The hard part of this site is its mixture. The target offers a patch of greasy side chains, aromatic and aliphatic, that rewards a binder for burying nonpolar groups. Around that patch stand lysines, an arginine and acidic residues, which want partners of opposite charge or good hydrogen bonds. A binder has to satisfy both at once, and a side chain suited to one part can be wrong a few ångströms away.

The target is a redoxin domain-containing protein from an Armatimonadota bacterium, and the binder is an antibody Fv. Every verdict on binding here comes from a predicted interface score, and the structures are predicted too; nothing has been measured, so whether any of these designs really binds is unknown.

Target sequence: MLAFVNTEVPKAASLVAKIDALVKQYPKLRAFVVFQSGDDQKEAIQRLATKGKLQVPLVIPKELQKTVDLFKLNPKARNTFLVYTGKKVHFNAVDVTPQNFSKVAAAARAVANTD

Starting Fv, heavy then light chain: VH: QVQLVQSGAEVKKPGSSVKVSCKASGGTFDLQAVSWVRQAPGQGLEWMGWIIPFFGTANYAQKFQGRVIITADESSNTAYMELNSLKSEDTAVYYCAKGFGRNTDQFEIFPNNNLDIWGQGTMVTVSS VL: DIVLTQTPLSLPVSLGDQASISCRSSQSLVYSNGYTYLHWYLQKPGQSPKLLIYKVSNRASGVPDRFSGSGSGTDFTLKISRVEAEDLGVYFCSQDYYALRITFGAGTKLELK

Predicted starting complex, target first:
């Protein structure tokens, strides 16, 4: 699962905590939280990881615009979730909230169980 | 710091295949691309293709399409390049290479970046 | 494919000389973000290539400031202000404008006269 986050880092804290809980529950689930930001958010990301004792990897694109183009991300979306196996995307969603996270969780559970 | 350690030199007959390994040591590949580049004796660098081990998706240079298979095993932190139907002109040093990795709390991801970290190279000799 | 043409293919020098190596791209390497995706590598005899300069003019870690890169669009230059013995080897320009493809120039051998 890839979660692309296009909001300020502190505003994503609740959502990232839900992603982390999902990774802890399903050890076979491979996930990354990709912040659509430059190095100016690095300290905020580090504080988020430390404060939440997060296990999910938090990453910044080496080439932000190339990453956006490669994954065809909508630059206006607050976030983008891609749940996949191999080369096939099984589920995608944008503008996911903590309140509607269950759809992402269900898709992630399904792919974690197929190995 | 991540280091790339490649398998040893090989001598092959024409028409056979070779599979070169590239193991990440001191870290993981994560979302970074691993490229394969070869250099025939006295020649320049030739990019063969790349893989993102997390996805298992490989992309090949047109010249090698159909002859090269690039794979990865995340559980062993190892990428592989297999070249089939070997010819004498495939005699070369084969390198794996990737972008510089950060510590485990911050990983830079693709797209393919500058090749900062290179394996030591694997000499493949194809002789009849 | 984006073709990179290096000149000269061989550059004989004396130690202390200034050296200049050219790389020409078959198309502009300026991406939509304003960055230019042209890089330089040095391969010393018997060694793996090493990144020297990235995105035209940025020196990689540990690269002396006697190395400088310049250029725009399709025409690029690597300069060495004062050649030292450790600078001898083959210099390659490289591009990764498209995320899925890398190409190299043919190389320029910097060697003693």
């Amino acid at each position: 699962m890839l979660a692309f986050v296009n909001t300020e880092v502190p505003k994503a804290a609740s959502l990232v905590a839900k992603i982390d809980a999902l990774v802890k529950q399903y050890p076979k689930l491979r996930a990354f939280v990709v912040f659509q930001s430059g190095d100016d958010q690095k300290e905020a990301i580090q504080r988020l990881a430390t404060k939440g004792k997060l296990q999910v990897p938090l990453v910044i694109p080496k080439e932000l615009q190339k990453t956006v183009d490669l994954f065809k991300l909508n630059p206006k979306a607050r976030n983008t979730f891609l749940v996949y196996t191999g080369k096939k995307v099984h589920f995608n969603a944008v503008d996911v909230t903590p309140q509607n996270f269950s759809k992402v969780a269900a898709a992630a559970r399904a792919v974690a169980n197929t190995d | 710091q991540v280091q790339l350690v490649q398998s040893g030199a090989e001598v092959k007959k024409p028409g056979s295949s070779v599979k070169v390994s590239c193991k990440a040591s001191g870290g993981t590949f994560d979302l970074q691309a691993v490229s394969w580049v070869r250099q025939a004796p006295g020649q320049g660098l030739e990019w063969m293709g790349w893989i993102i081990p997390f996805f298992g998706t490989a992309n090949y240079a047109q010249k090698f399409q159909g002859r090269v298979i690039i794979t990865a095993d995340e559980s062993s932190n190892t990428a592989y390049m297999e070249l089939n139907s070997l010819k004498s002109e495939d005699t070369a040093v084969y390198y794996c290479a990737k972008g510089f990795g950060r510590n485990t709390d911050q990983f830079e991801i693709f797209p393919n970046n500058n090749l900062d970290i290179w394996g030591q190279g694997t000499m493949v000799t194809v002789s009849s | 494919d984006i073709v990179l043409t290096q000149t000269p293919l061989s550059l004989p020098v004396s130690l202390g000389d200034q050296a200049s190596i050219s790389c020409r791209s078959s198309q502009s390497l300026v991406y939509s973000n304003g960055y230019t995706y042209l890089h330089w590598y040095l391969q010393k005899p018997g060694q793996s290539p090493k990144l020297l300069i990235y995105k035209v003019s940025n020196r990689a870690s540990g690269v002396p400031d006697r190395f400088s890169g310049s250029g725009s669009g399709t025409d690029f230059t690597l300069k060495i202000s004062r050649v030292e013995a450790e600078d001898l080897g083959v210099y390659f320009c490289s591009q990764d404008y498209y995320a899925l493809r890398i190409t190299f120039g043919a190389g320029t051998k910097l060697e003693l006269k």

H: marks the binder's heavy chain and L: its light chain; residues without a prefix are described as the target's. Numbering simply runs along each chain, not by an antibody scheme. The starting Fv is the first incumbent, and each design below is compared with the incumbent of its moment.

What happens if two light-chain loop residues shrink to glycine, L:Asn33Gly in CDR-L1 + L:Tyr97Gly in CDR-L3?

Result: the design ranks far lower, and the incumbent stays. L:Asn33 had rested against target Gln65, while L:Tyr97 only grazed target Lys66. The new model gives no interface reliable enough to read. A likely reason is that glycine has no side chain with which to replace either contact, though the two losses cannot be separated.

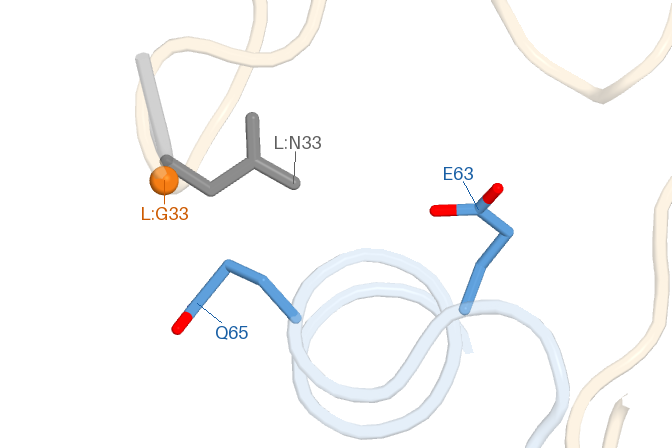
L:Asn33Gly near target Glu63 and Gln65, with the old side chain in gray, the new residue in orange and the target in blue. The close-ups each come from a single predicted structure, whose polar contacts are dashed; the description keeps to bonds found in a majority of the models.

Can more polar side chains serve at H:Leu31Gln in CDR-H1 + L:Tyr37His in CDR-L1?

Result: this pair is computed to be strongly unfavorable, so neither change is kept. H:Leu31 had sat against target Phe32. L:Tyr37 had hydrogen-bonded to target Glu63 and lain against both Glu63 and Lys66. No trustworthy contacts replace these. Polar glutamine is probably a poorer neighbor for a phenylalanine than leucine is, but the histidine may matter as much.

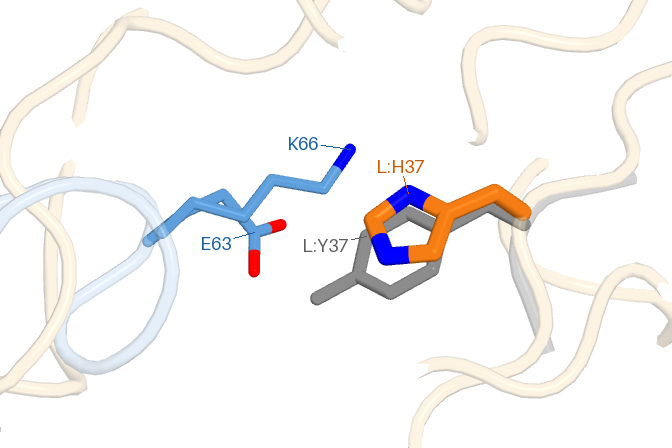
L:Tyr37His beside target Glu63 and Lys66.

How does the interface take an acid and two asparagines, with H:Phe107Glu in CDR-H3 + L:Tyr37Asn in CDR-L1 + L:Tyr97Asn in CDR-L3?

Result: far lower than the incumbent, which remains in place. H:Phe107 had covered target Val59 and shared a backbone-to-backbone hydrogen bond with target Ile60. L:Tyr37 again gives up its place by Glu63 and Lys66, and L:Tyr97 its light touch on Lys66. The plainest inference is that a negative charge suits the nonpolar surroundings of Val59 badly, but three changes share the blame.

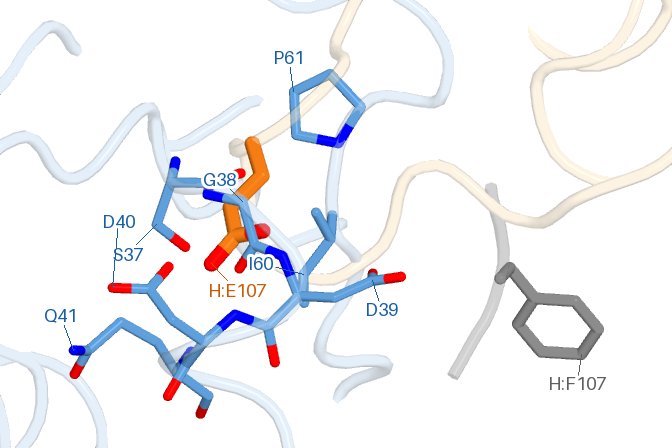
H:Phe107Glu in its setting of target residues Ser37 to Gln41, Ile60 and Pro61.

Does the site accept H:Leu31Val in CDR-H1 + H:Asn114Leu in CDR-H3 + L:Tyr31Arg in CDR-L1?

Result: the design ranks far lower and is dropped. Before the changes, H:Leu31 met target Phe32, H:Asn114 had no steady partner, and L:Tyr31 lay on target Lys66 while hydrogen-bonding to target Asp69. The new interface is too uncertain to interpret. Arginine lacks the tyrosine's aromatic ring and hydroxyl and brings a positive charge near Lys66, which may hurt.

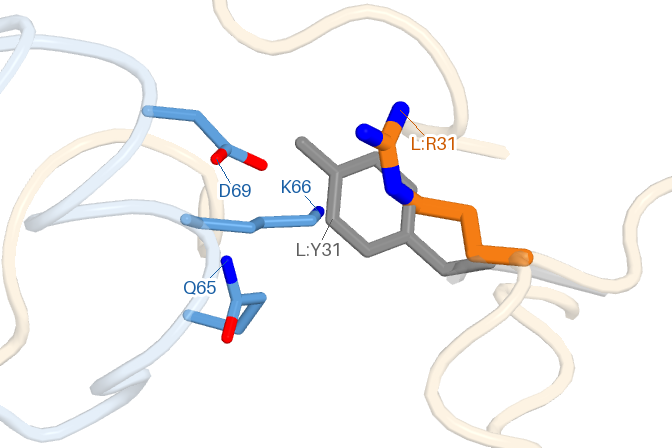
L:Tyr31Arg among target Gln65, Lys66 and Asp69.

What if aromatic and aliphatic groups trade places, as in H:Leu31Tyr in CDR-H1 + H:Phe110Leu in CDR-H3 + L:Tyr37Trp in CDR-L1?

Result: predicted binding falls far below the incumbent's, and the incumbent is unchanged. H:Phe110 had been lodged against target Leu70 and Phe71, H:Leu31 against Phe32, and L:Tyr37 against Glu63 and Lys66. Leucine is still greasy but offers no ring to Leu70 and Phe71, a plausible cost. Which of the three changes weighs most is unknown.

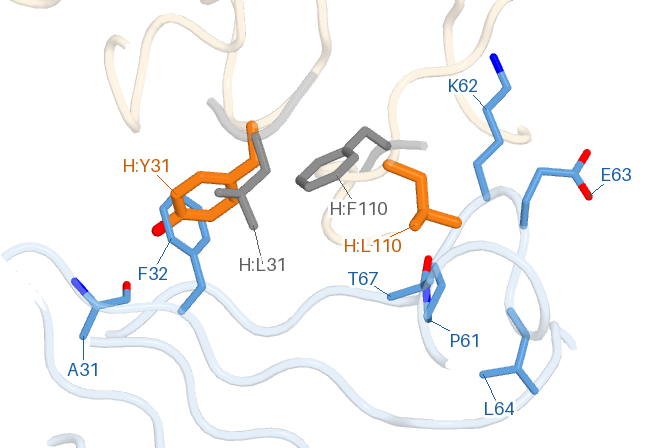
H:Phe110Leu and H:Leu31Tyr, with target Ala31, Phe32, Pro61 to Leu64 and Thr67.

Would swapping hydroxyls for nonpolar groups help, through H:Thr57Val in CDR-H2 + L:Ser32Phe in CDR-L1?

Result: no; the pair is computed to be far less favorable, and the incumbent holds. Neither original residue did much: H:Thr57 brushed target Lys87, and L:Ser32 brushed Gln65 and Asp69. Such slight contacts do not explain so large a fall. One possibility is that bulky phenylalanine is hard to fit beside those polar residues.

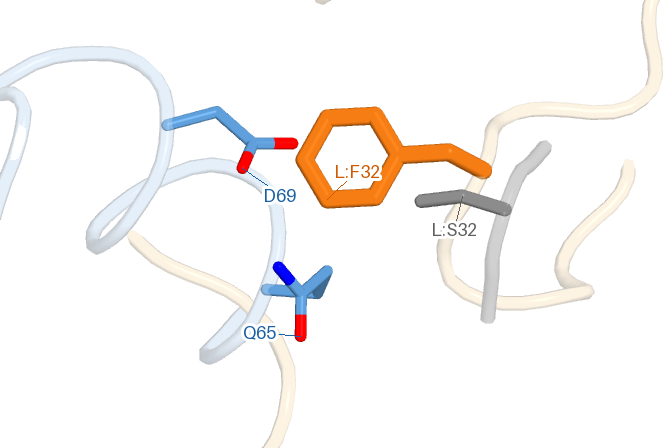
L:Ser32Phe facing target Gln65 and Asp69.

How do three changes within CDR-H3 fare together: H:Phe100His + H:Arg102Phe + H:Phe110Leu?

Result: the design ranks lower, plainly though not drastically, and the incumbent stays. H:Phe100 had only a glancing contact with target Lys62, and H:Arg102 one with Asp39. H:Phe110 held the substantial position, against Leu70 and Phe71. Losing its ring there is a reasonable suspect, but the modelled interface is too unsure to confirm it.

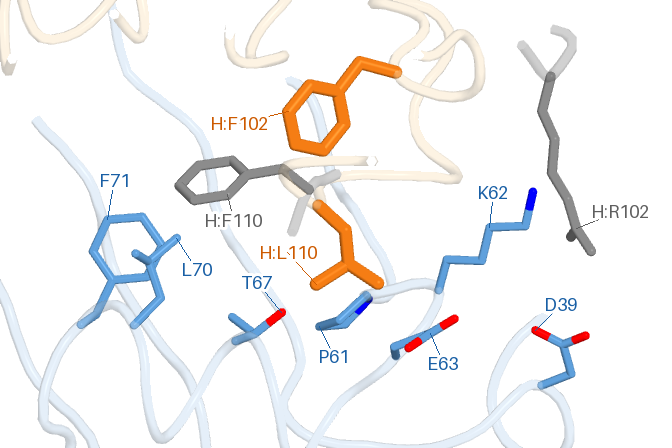
H:Phe110Leu and H:Arg102Phe, with target Asp39, Pro61 to Glu63, Thr67, Leu70 and Phe71.

Is a tyrosine hydroxyl dispensable when H:Pro111Ile in CDR-H3 is joined to L:Tyr31Phe in CDR-L1?

Result: the combination ranks far lower, and nothing is carried forward. H:Pro111 had sat on target Lys66. L:Tyr31 had used that same lysine as a surface and hydrogen-bonded to Asp69. Phenylalanine keeps the ring but cannot make the side-chain hydrogen bond, which may be the cost; the isoleucine is an equally open suspect.

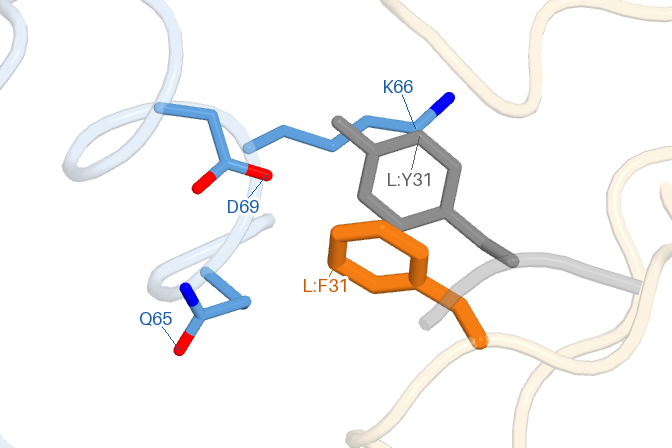
L:Tyr31Phe with target Gln65, Lys66 and Asp69.

What about a different pairing of changes, H:Thr57Val in CDR-H2 + L:Tyr31Arg in CDR-L1?

Result: computed to be strongly unfavorable, leaving the incumbent as it was. H:Thr57 touches target Lys87 only lightly, whereas L:Tyr31 has real contacts with Lys66 and Asp69. The likelier loss is therefore the tyrosine, whose ring and hydroxyl arginine does not reproduce, though the valine is not cleared.

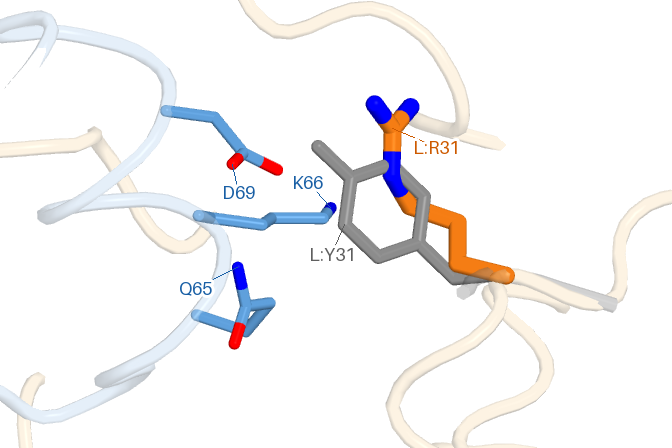
L:Tyr31Arg, paired here with H:Thr57Val, beside target Gln65, Lys66 and Asp69.

Can an acid give way to an aromatic residue, in H:Asn113Gly in CDR-H3 + L:Asp96Tyr in CDR-L3?

Result: the design ranks far lower, so both original residues remain. H:Asn113 had no steady contact with the target. L:Asp96 had a salt bridge to target Lys66 as well as a hydrogen bond from its own backbone to that lysine. Tyrosine carries no negative charge to pair with Lys66, which is the simplest explanation on offer.

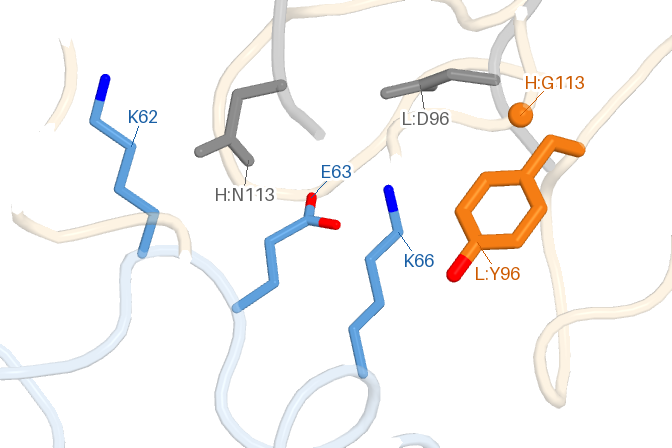
L:Asp96Tyr and H:Asn113Gly, with target Lys62, Glu63 and Lys66.

Does a smaller greasy residue work in CDR-H2 when a longer amide enters CDR-H3, H:Phe55Leu + H:Asn112Gln?

Result: this design ranks higher and becomes the incumbent, with both changes carried forward. H:Phe55 had covered target Leu2 and Tyr84; H:Leu55 now covers Phe71 and Tyr84, while neighboring H:Phe54 picks up Leu2. H:Asn112 had no steady partner, but H:Gln112 lies against Lys62. Glutamine's extra length may help it reach, though the pair shares the credit.

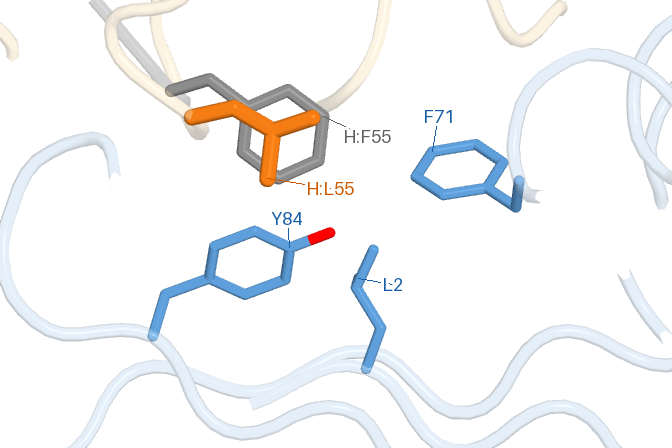
H:Phe55Leu with target Leu2, Phe71 and Tyr84.

On this new background, what do H:Phe110Leu in CDR-H3 + L:Asn33His in CDR-L1 do?

Result: they rank far below the incumbent and are discarded. H:Phe110 had been resting on target Leu70 and L:Asn33 on Gln65, and no dependable contacts are modelled in their place. The missing aromatic ring at H:110 again offers a reasonable explanation, with histidine's part unresolved.

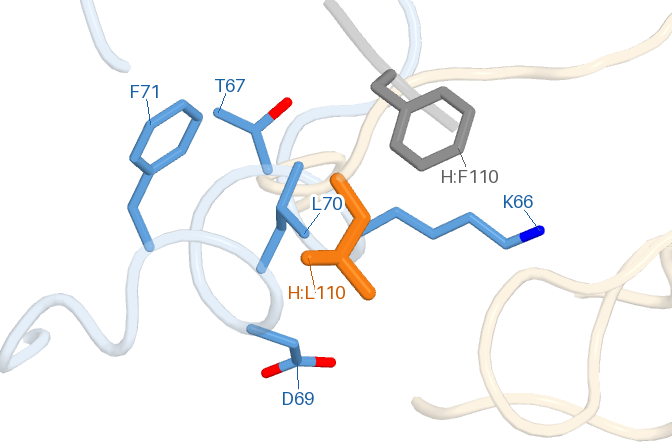
H:Phe110Leu near target Lys66, Thr67 and Asp69 to Phe71.

What follows from removing one negative charge and adding one positive, H:Asp30Asn in CDR-H1 + H:Gln106Lys in CDR-H3?

Result: the pair is computed to be favorable, and the design takes over as incumbent with both changes kept. Oddly, the changed residues gain little themselves. H:Asp30 had lain against target Phe32, while H:Asn30 makes only light contact with Phe32 and Arg30; H:106 moves from grazing Val59 to grazing Leu58. Nearby, H:Leu31 exchanges Leu2 for Val59, and H:Trp50 now meets Leu70. The contacts do not show why these two changes would cause that.

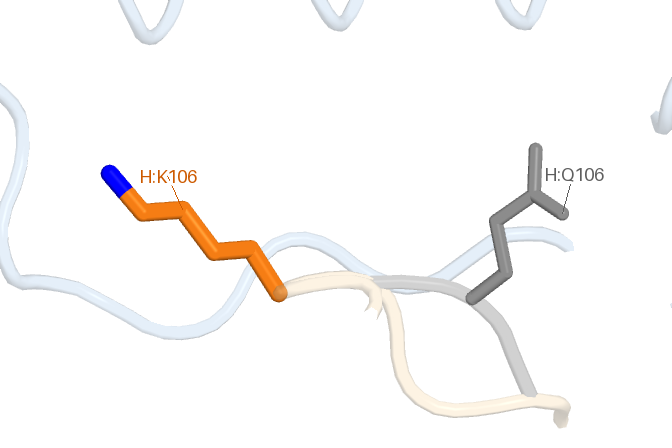
H:Gln106Lys, with no target residue close enough to be drawn.

Can loop prolines and greasy residues be reshuffled, with H:Pro111Ser in CDR-H3 + L:Ala99Pro + L:Leu100Thr in CDR-L3?

Result: ranked above the incumbent, this design replaces it, and all three changes go forward. H:Pro111 had only skimmed target Glu63 and Leu70; H:Ser111 sits against Lys62. L:Pro99 finds Leu70, where L:Ala99 had no steady partner, and L:100 keeps its faint touch on Leu70. H:Phe110 also returns to Leu70, and the side chain of H:Gln112 now hydrogen-bonds to the backbone of Lys66. Proline's larger nonpolar surface plausibly suits Leu70, but the three contributions are not separable.

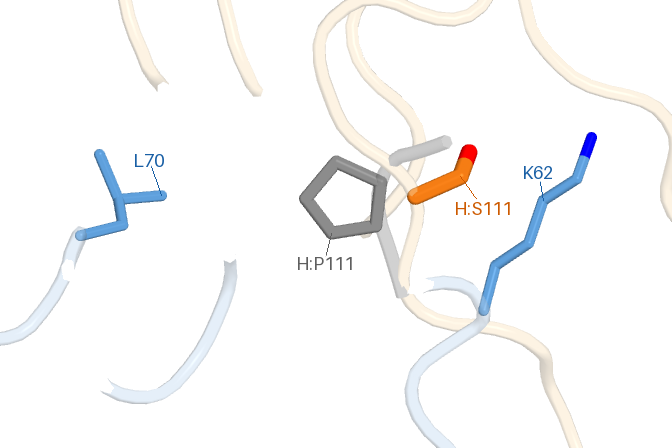
H:Pro111Ser with target Lys62 and Leu70.

Can two acids become nonpolar, through H:Glu108Val in CDR-H3 + L:Asp96Met in CDR-L3?

Result: the design ranks far lower, and the incumbent survives. Both sites keep their backbone hydrogen bonds: H:108 with target Leu58 and Ile60, L:96 with Lys66. What goes is the contact of H:Glu108 with Phe32, along with the grip of H:Phe110 on Thr67, Leu70 and Phe71. Losing two negative charges near a lysine-rich surface may contribute, but the contacts do not say which change disturbs H:Phe110.

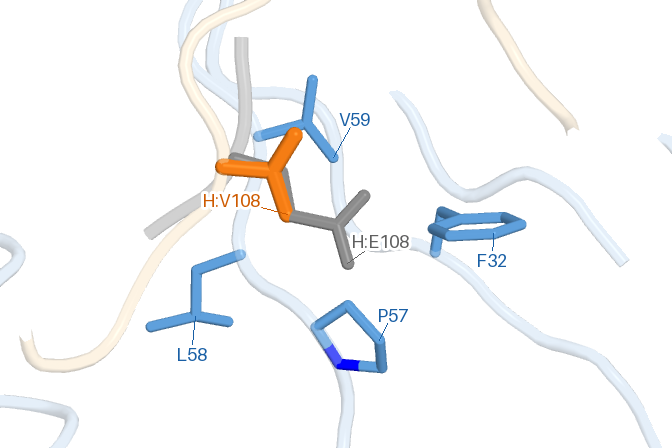
H:Glu108Val with target Phe32 and Pro57 to Val59.

How much rests on size at H:Leu55Met in CDR-H2 + H:Phe110Ala in CDR-H3?

Result: the design ranks lower, by a plain margin, and the incumbent is retained. H:Met55 keeps target Phe71 but lets go of Tyr84. H:Phe110 had touched Pro61, Thr67, Leu70 and Phe71 and shared backbone hydrogen bonds with Ile60 and Lys62; H:Ala110 has no steady contact at all. H:Gln112 and H:Asn114 lose their lysine contacts too. Alanine is probably just too small to fill the phenylalanine's place.

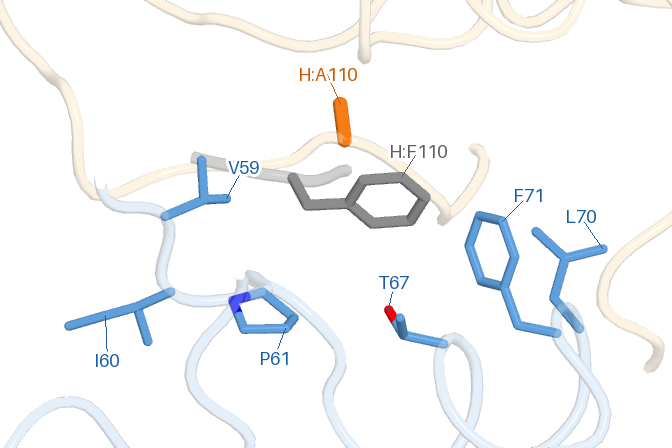
H:Phe110Ala among target Val59 to Pro61, Thr67, Leu70 and Phe71.

The overall best is therefore the design that brought in H:Ser111, L:Pro99 and L:Thr100. Against the start it carries H:Asp30Asn + H:Phe55Leu + H:Gln106Lys + H:Pro111Ser + H:Asn112Gln + L:Ala99Pro + L:Leu100Thr, and it ranks far higher. In its predicted interface, H:Phe54, H:Leu55, H:Phe107 and H:Phe110 cover the greasy patch, while L:Tyr31, L:Tyr37 and L:Lys55 engage the charged rim.

Final Fv, heavy then light chain: VH: QVQLVQSGAEVKKPGSSVKVSCKASGGTFNLQAVSWVRQAPGQGLEWMGWIIPFLGTANYAQKFQGRVIITADESSNTAYMELNSLKSEDTAVYYCAKGFGRNTDKFEIFSQNNLDIWGQGTMVTVSS VL: DIVLTQTPLSLPVSLGDQASISCRSSQSLVYSNGYTYLHWYLQKPGQSPKLLIYKVSNRASGVPDRFSGSGSGTDFTLKISRVEAEDLGVYFCSQDYYPTRITFGAGTKLELK

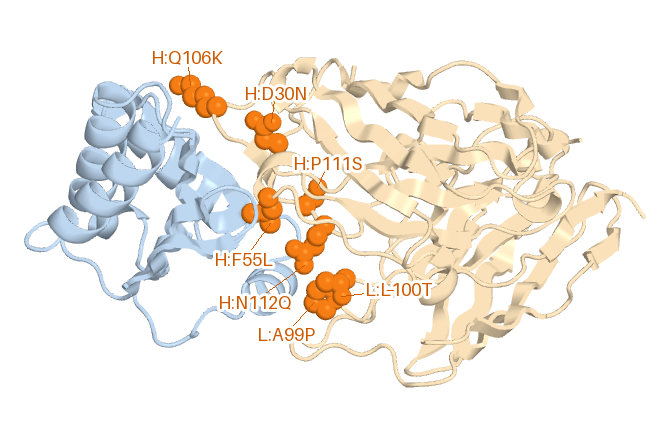
The whole final complex, target in pale blue and binder in pale orange, with the side chains that differ from the start shown as orange spheres.

What does this target want from a binder? No change was tested alone, so these are leanings in the predictions, not proofs. At the center, they favor phenylalanine at H:110, set against Leu70 and Phe71: every design with leucine or alanine there ranks lower. They also favor nonpolar residues around it, with leucine at H:55 and phenylalanine at H:107, where a glutamate appears only in a design that falls far. Leucine at H:31 looks worth keeping, since glutamine, valine and tyrosine all arrive in losing company.

At the rim, the predictions favor tyrosine at L:31 and L:37, facing Lys66 with Asp69 and Glu63 in turn; no substitute tried at either site ranks well. An acid at L:96 near Lys66 also seems preferable to tyrosine or methionine, and asparagine at L:33, against Gln65, to glycine or histidine. Glutamine at H:112, serine at H:111 and proline at L:99 belong to designs that rise, so they are sensible choices, though their separate worth is unknown. The things to avoid are trimming the central ring, placing charge against the greasy patch, and giving up the tyrosines that meet the charged edge.